The target is an MD-2-related lipid-recognition domain-containing protein from Schizophora, with the sequence MRGFFVYYLKILWAFLVINESIASVTKLSPENVYKKILSLRSLPFEDCGSLYNVNYLNIESCSKVPCSMTRNSTVKVTVLFDDNGNGVSFLKHEVRWVFTYLKTKAAISPDPCDGDHNCILNVNESKSYWANIYVNPTLPVMRGSMLWEAKDENNKNLICFEVPVVITE

The starting design is an 84-residue minibinder: QQQIQQLQQQLAQAKAKLVKAMKKALRDLSEFEEIQRKAGGKNSPKIQAKINKALRKMGKSRKEVMKFASEYNKIAQQLAQAQQ

The predicted pose of the binder on its target:
Amino acid sequence: MRGFFVYYLKILWAFLVINESIASVTKLSPENVYKKILSLRSLPFEDCGSLYNVNYLNIESCSKVPCSMTRNSTVKVTVLFDDNGNGVSFLKHEVRWVFTYLKTKAAISPDPCDGDHNCILNVNESKSYWANIYVNPTLPVMRGSMLWEAKDENNKNLICFEVPVVITE
Amino acid sequence: QQQIQQLQQQLAQAKAKLVKAMKKALRDLSEFEEIQRKAGGKNSPKIQAKINKALRKMGKSRKEVMKFASEYNKIAQQLAQAQQ
Repeated sequence: MRGFFVYYLKILWAFLVINESIASVTKLSPENVYKKILSLRSLPFEDCGSLYNVNYLNIESCSKVPCSMTRNSTVKVTVLFDDNGNGVSFLKHEVRWVFTYLKTKAAISPDPCDGDHNCILNVNESKSYWANIYVNPTLPVMRGSMLWEAKDENNKNLICFEVPVVITE
Repeated sequence: QQQIQQLQQQLAQAKAKLVKAMKKALRDLSEFEEIQRKAGGKNSPKIQAKINKALRKMGKSRKEVMKFASEYNKIAQQLAQAQQ
């Protein structure tokens, strides 16, 4: 019951923001109205040149950036995106931990394209995928970022986003 | 002109429909988030079916939001023209 009450309050807050947005605009972009709803719930991230539209990011146990990433743990990442009608035969995920002096590959499982055909794309579909990211205990305990790239067969970044993180013990 | 008052009433009705659709879209997103949270790292056929159903609901409420936003825009444009 208390979880329901908190859920209801979050909906009321979103409703007030939504009404204020409508009142302040004389012409609405239908797509941007919907994307506003997604942005109210999304973790903030920096888009680094995605050809797709990345609309929503959730990282397990992270409500604000920088995300605390405990060594030797596994963290679930969930992404919602639009493929913009660009059909591709292949996507390759390259996820990295980025620090001042080190850029190193992150281990993810499963590969979002491996057993889920979201990456072999039908035109004009909204997509969702998730992956677990392993926080290797050899990573430095410091502030950095998680760089998430998904590239097509021509090495173009269809998805590119970066999130501030702090590696903790 | 009485046209302006009629358009103002229509705009209020279109806004109410749009707000209702936006609330539905938010609830569908929250439901998707809860299914993902409860599933954790599991990837069974039952869990995939629940996720796919939630994504279909989100697709439907997205279309409704876009439809009613477009209807709101039409009436707002008509009202702006009538007020010139």

The binder's two helices lie across a site with two parts. On the target's helices, Ile18, Ile22, Pro30, Val33, Tyr34 and Ile37 form a largely nonpolar surface, bordered by Glu31 and Arg41. Beside it, strands present Tyr56, Lys76, Thr78, Leu80 and Trp130. All structures and binding outcomes here are computed predictions, not measurements. Each step modifies the baseline, the best design so far.

M22F+E33N makes predicted binding much weaker. In the binder's first helix, Met22 rests against the target's Ile18, Val33 and Ile37, while Glu33 forms a salt bridge with Arg41 and a hydrogen bond with Tyr56. The variant cannot be placed reliably on the target. A rigid ring may fit poorly where methionine bends, or asparagine may be too short, but the effects cannot be separated.

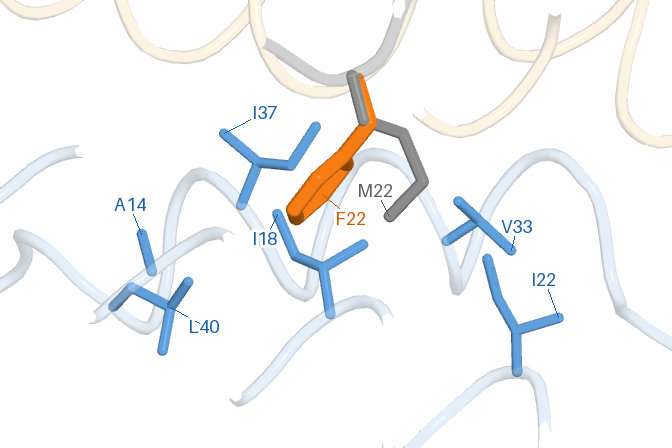
M22F laid onto the earlier pose near target Ile18, Val33 and Ile37, with the old side chain gray, the new one orange and target residues blue. The close-ups each come from a single predicted structure, whose polar contacts are dashed; some don't hold up in repeat predictions, and the text doesn't count them.

Under L18F+N43S, the predicted affinity moves downward. Phe18, in the first helix, keeps leucine's contact with target Ile22 and adds Pro30, whereas the binder's loop loses its hold on Trp130 when Asn43 becomes serine. The pose shifts, and either substitution could be responsible.

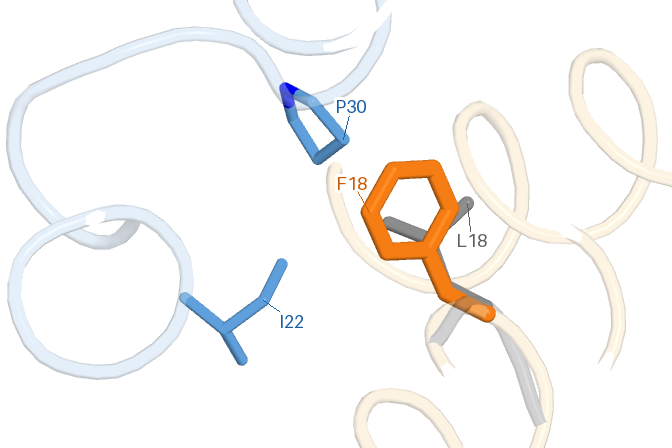
L18F beside target Ile22 and Pro30, with the old binder laid onto the new pose.

The modelled outcome of V65Y is a loss of binding. Val65, in the binder's second helix, sits against target Val33 and Tyr34. Tyrosine keeps Tyr34 and hydrogen-bonds to the Pro30 backbone, but leaves Val33. The binder shifts and loses contacts as distant as Trp130, suggesting that the ring is too large for the original arrangement.

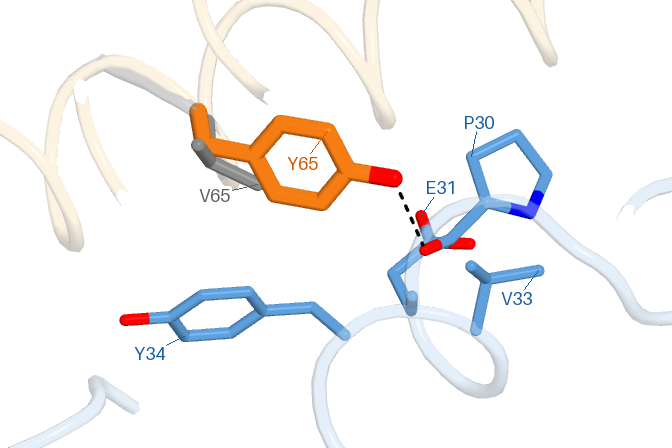
V65Y among target Pro30, Val33 and Tyr34, with the old binder laid onto the new pose.

With F32V, the predicted affinity falls sharply. The binder's Phe32 extends from the first helix to Thr78 and Leu80 on the target's strands. Valine makes no lasting contact, and the nearby hydrogen bond from binder Gln36 to Lys76 disappears. Hydrophobicity alone seems insufficient without the ring's reach.

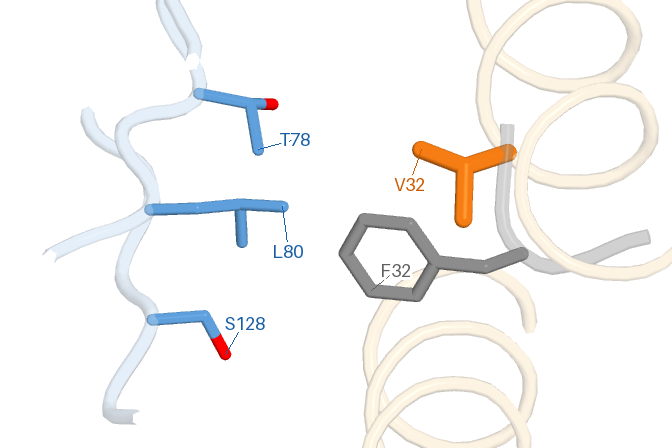
F32V facing target Thr78, Leu80 and Ser128.

A25V+G41N makes predicted binding stronger. In the first helix, Ala25 touches only target Tyr34, while the larger valine also reaches Ile37. In the binder's loop, Gly41 merely grazes the target, but asparagine hydrogen-bonds to Asn132. Fuller nonpolar packing and the new polar contact may both contribute, and the pair enters the baseline.

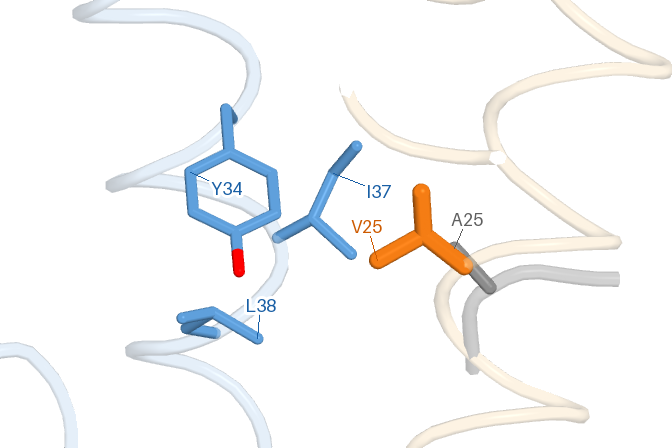
A25V beside target Tyr34, Ile37 and Leu38.

Under K15G+E33Q, the computed affinity moves downward. Glycine removes the contact between binder Lys15 and target Ile22, and may also loosen the first helix. Gln33 hydrogen-bonds to Arg41 and Tyr56 but lacks the charge for a salt bridge. Neither substitution can be blamed alone.

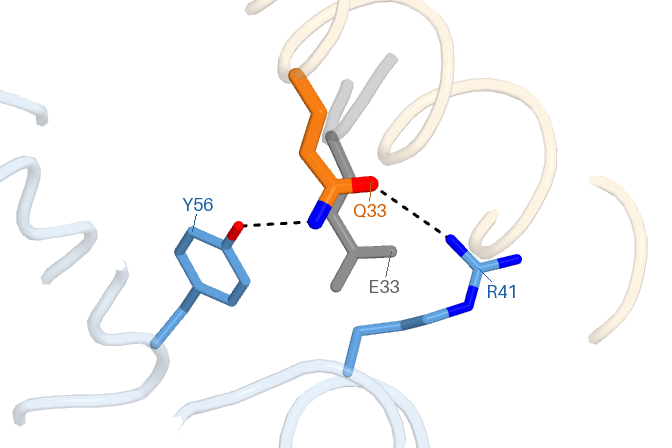
E33Q facing target Arg41 and Tyr56.

The predicted outcome of M66I is no real change in binding. In the second helix, isoleucine preserves methionine's contact with target Pro30 and adds Glu31. Either nonpolar side chain appears adequate, and the baseline retains Met66.

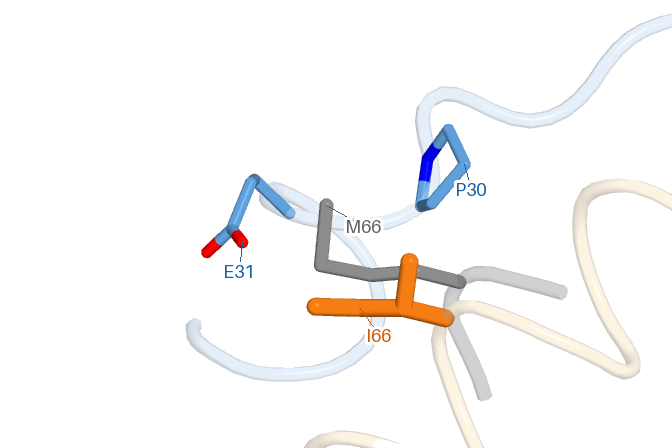
M66I beside target Pro30 and Glu31.

With F32Y+A69R, the expected affinity falls steeply. The binder's Phe32 touches Thr78 and Ser128 in the baseline; tyrosine hydrogen-bonds to Thr78 and trades Ser128 for Asn58. In the second helix, Ala69 lies against target Pro30, whereas arginine pairs with Glu31. These polar bonds belong to a different pose, perhaps because the original cannot accommodate the added hydroxyl or the long arginine.

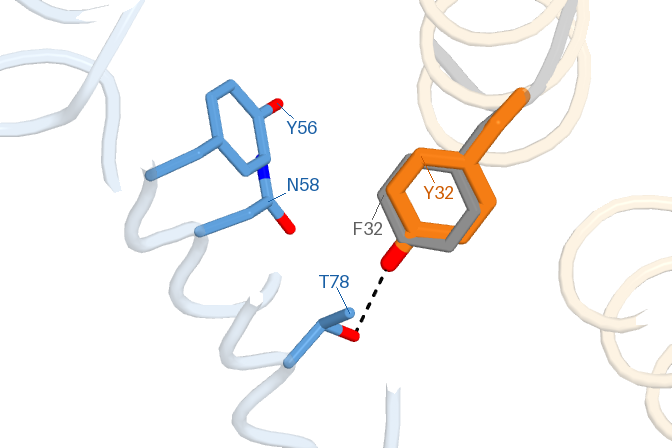
F32Y near target Tyr56, Asn58 and Thr78, with the old binder laid onto the new pose.

G59D+R62K makes modelled binding stronger. Both positions lie in the second helix. Gly59 has no persistent contact, but aspartate hydrogen-bonds to Ser126 and to the target's loop backbone at Glu125 and Ser126. Lys62 keeps arginine's contacts with Tyr34 and Asp82, gives up the Ser126 hydrogen bond, and exchanges a salt bridge with Glu31 for one with Glu125. Together they plausibly secure this loop, and both are carried forward.

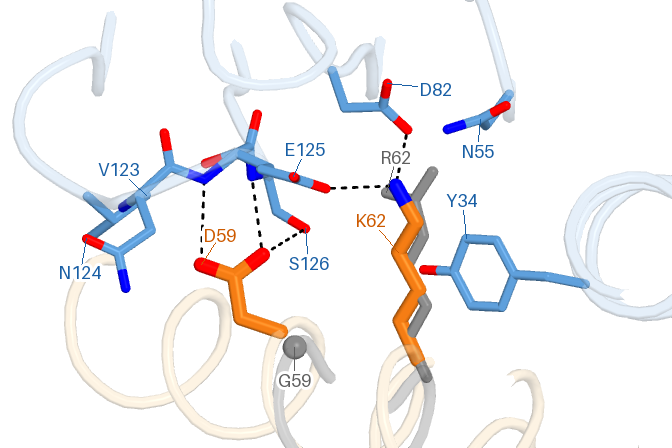
G59D and R62K near target Tyr34, Asp82, Glu125 and Ser126.

Under N41V+K62P, the predicted affinity moves far downward. Valine in the binder's loop loses asparagine's contacts with target Trp130 and Asn132. Pro62 still touches Tyr34 but forfeits the salt bridges to Asp82 and Glu125, and proline may distort the helix. The pose shifts, with either substitution a plausible cause.

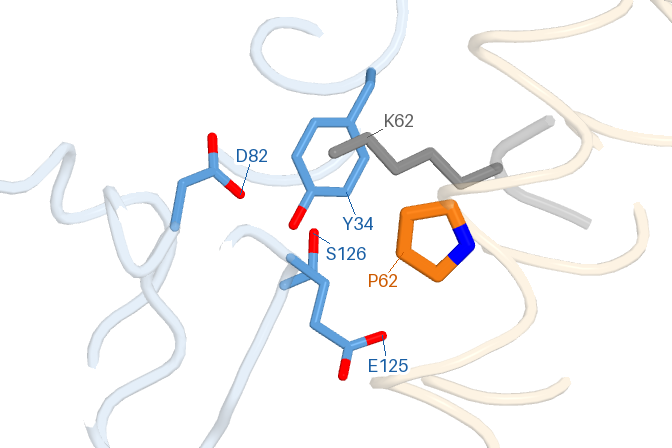
K62P near target Tyr34, Asp82, Glu125 and Ser126.

The computed outcome of E33M+R56K is essentially unchanged binding. Binder Met33 replaces glutamate's polar bonds with packing against target Tyr56, Asn58 and Thr78, so the Arg41 salt bridge appears dispensable here. Binder position 56, in the second helix, only brushes the target as either arginine or lysine. Neither substitution is kept.

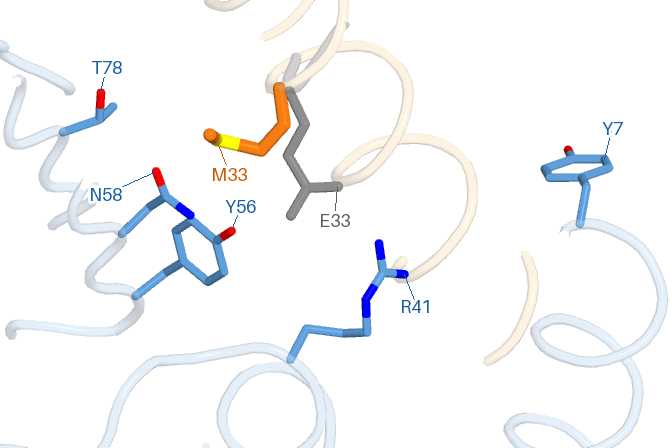
E33M among target Arg41, Tyr56, Asn58 and Thr78.

With S30M+N52Q, the predicted affinity stays about where it was. In the first helix, Met30 exchanges serine's hydrogen bond to target Arg41 for packing against Tyr7, Ile11 and Arg41. In the second, Gln52 loses asparagine's contact with Ile120 and only skims Asn124. Gains and losses may cancel, and the baseline stands.

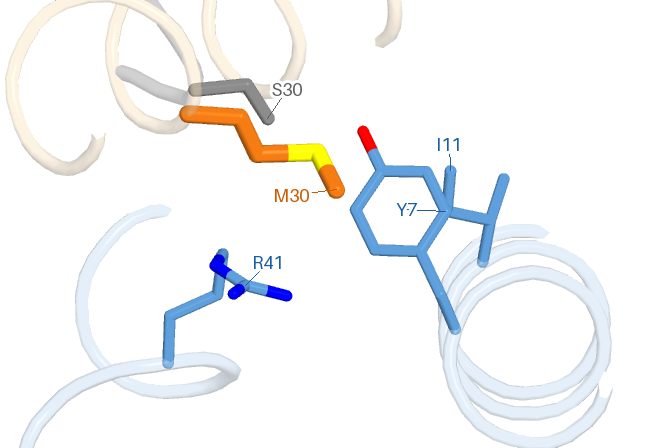
S30M beside target Tyr7, Ile11 and Arg41.

N73Q makes predicted binding stronger. Asn73, in the binder's second helix, hydrogen-bonds to the backbone of target Leu28. Glutamine, one methylene longer, reaches the backbone of both Leu28 and Val25, which probably explains the gain, although contacts along the first helix also rearrange. Gln73 joins the baseline.

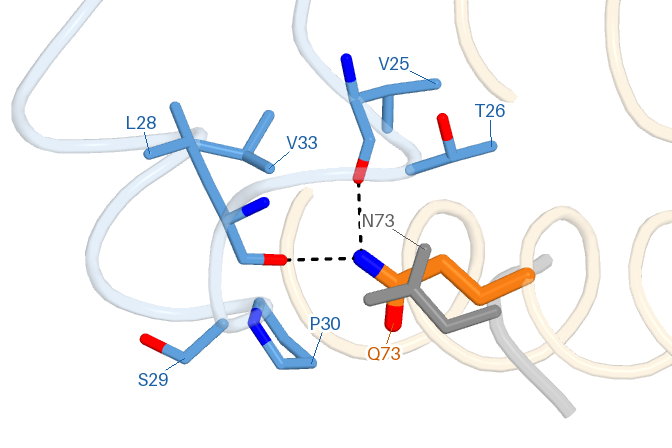
N73Q beside target Val25, Thr26 and Leu28.

Under L55F, the modelled affinity moves downward. Leu55, in the second helix, lies against target Asn124, Ser126 and Lys127. Phenylalanine leaves Asn124 and extends to Leu80 and Ser128, while binder Phe32 loses Ser128 and Gln36 loses Thr78. The ring may crowd neighbors that already occupy this surface.

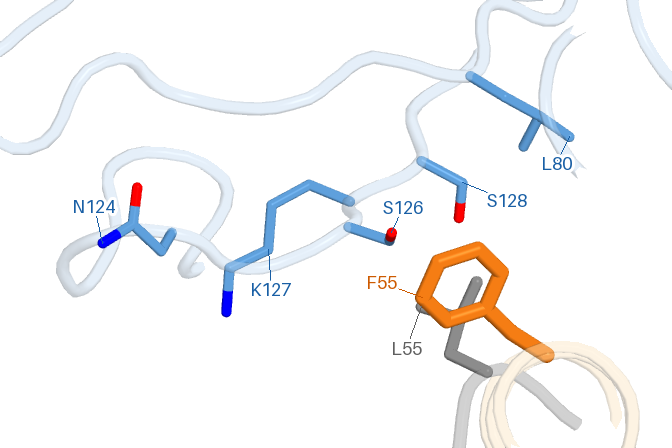
L55F among target Leu80, Asn124, Ser126, Lys127 and Ser128.

The predicted outcome of V19I is no appreciable change in binding. Both side chains contact target Ile18 and Ile22 from the first helix, so the extra carbon finds no new partner. Val19 stays.

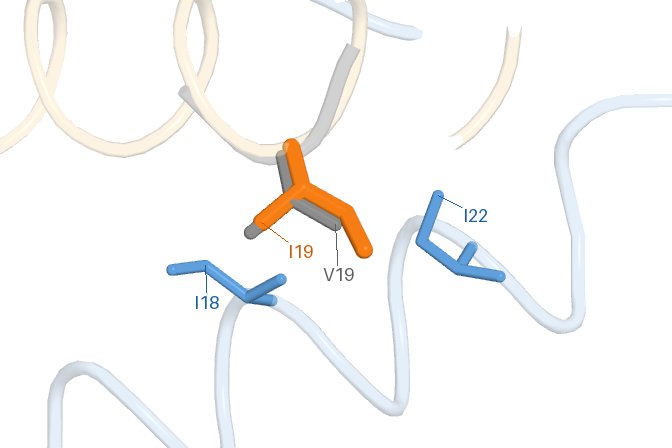
V19I against target Ile18 and Ile22.

The best design carries A25V+G41N+G59D+R62K+N73Q. Its interface is modelled with confidence, and it is predicted to bind far more strongly than the starting design: QQQIQQLQQQLAQAKAKLVKAMKKVLRDLSEFEEIQRKAGNKNSPKIQAKINKALRKMDKSKKEVMKFASEYQKIAQQLAQAQQ

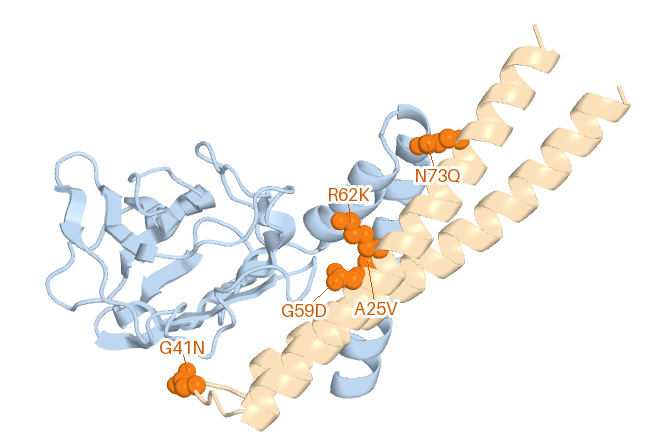
The final complex, with the target pale blue, the binder pale orange and the side chains that differ from the start as orange spheres.

Against the target's helices, the predictions favor aliphatic side chains of modest size, exemplified by binder Leu18, Met22, Val25, Leu26, Val65 and Ala69, with some latitude at positions 19 and 66. Against the strands, they favor phenylalanine at binder position 32 and leucine at 55, while position 33 appears to accept glutamate or methionine. Around this packing, they favor polar groups that reach specific partners: binder Asn41 for target Asn132, Asp59 for the Glu125–Ser126 loop, Lys62 for nearby carboxylates, and Gln73 for exposed backbone. Of these polar choices, only Gln73 is tested alone. The predictions most directly disfavor valine at 32, phenylalanine at 55 and tyrosine at 65. Paired substitutions also suggest caution with glycine or proline in the contacting helices, and with added bulk that gains local contacts while displacing the binder.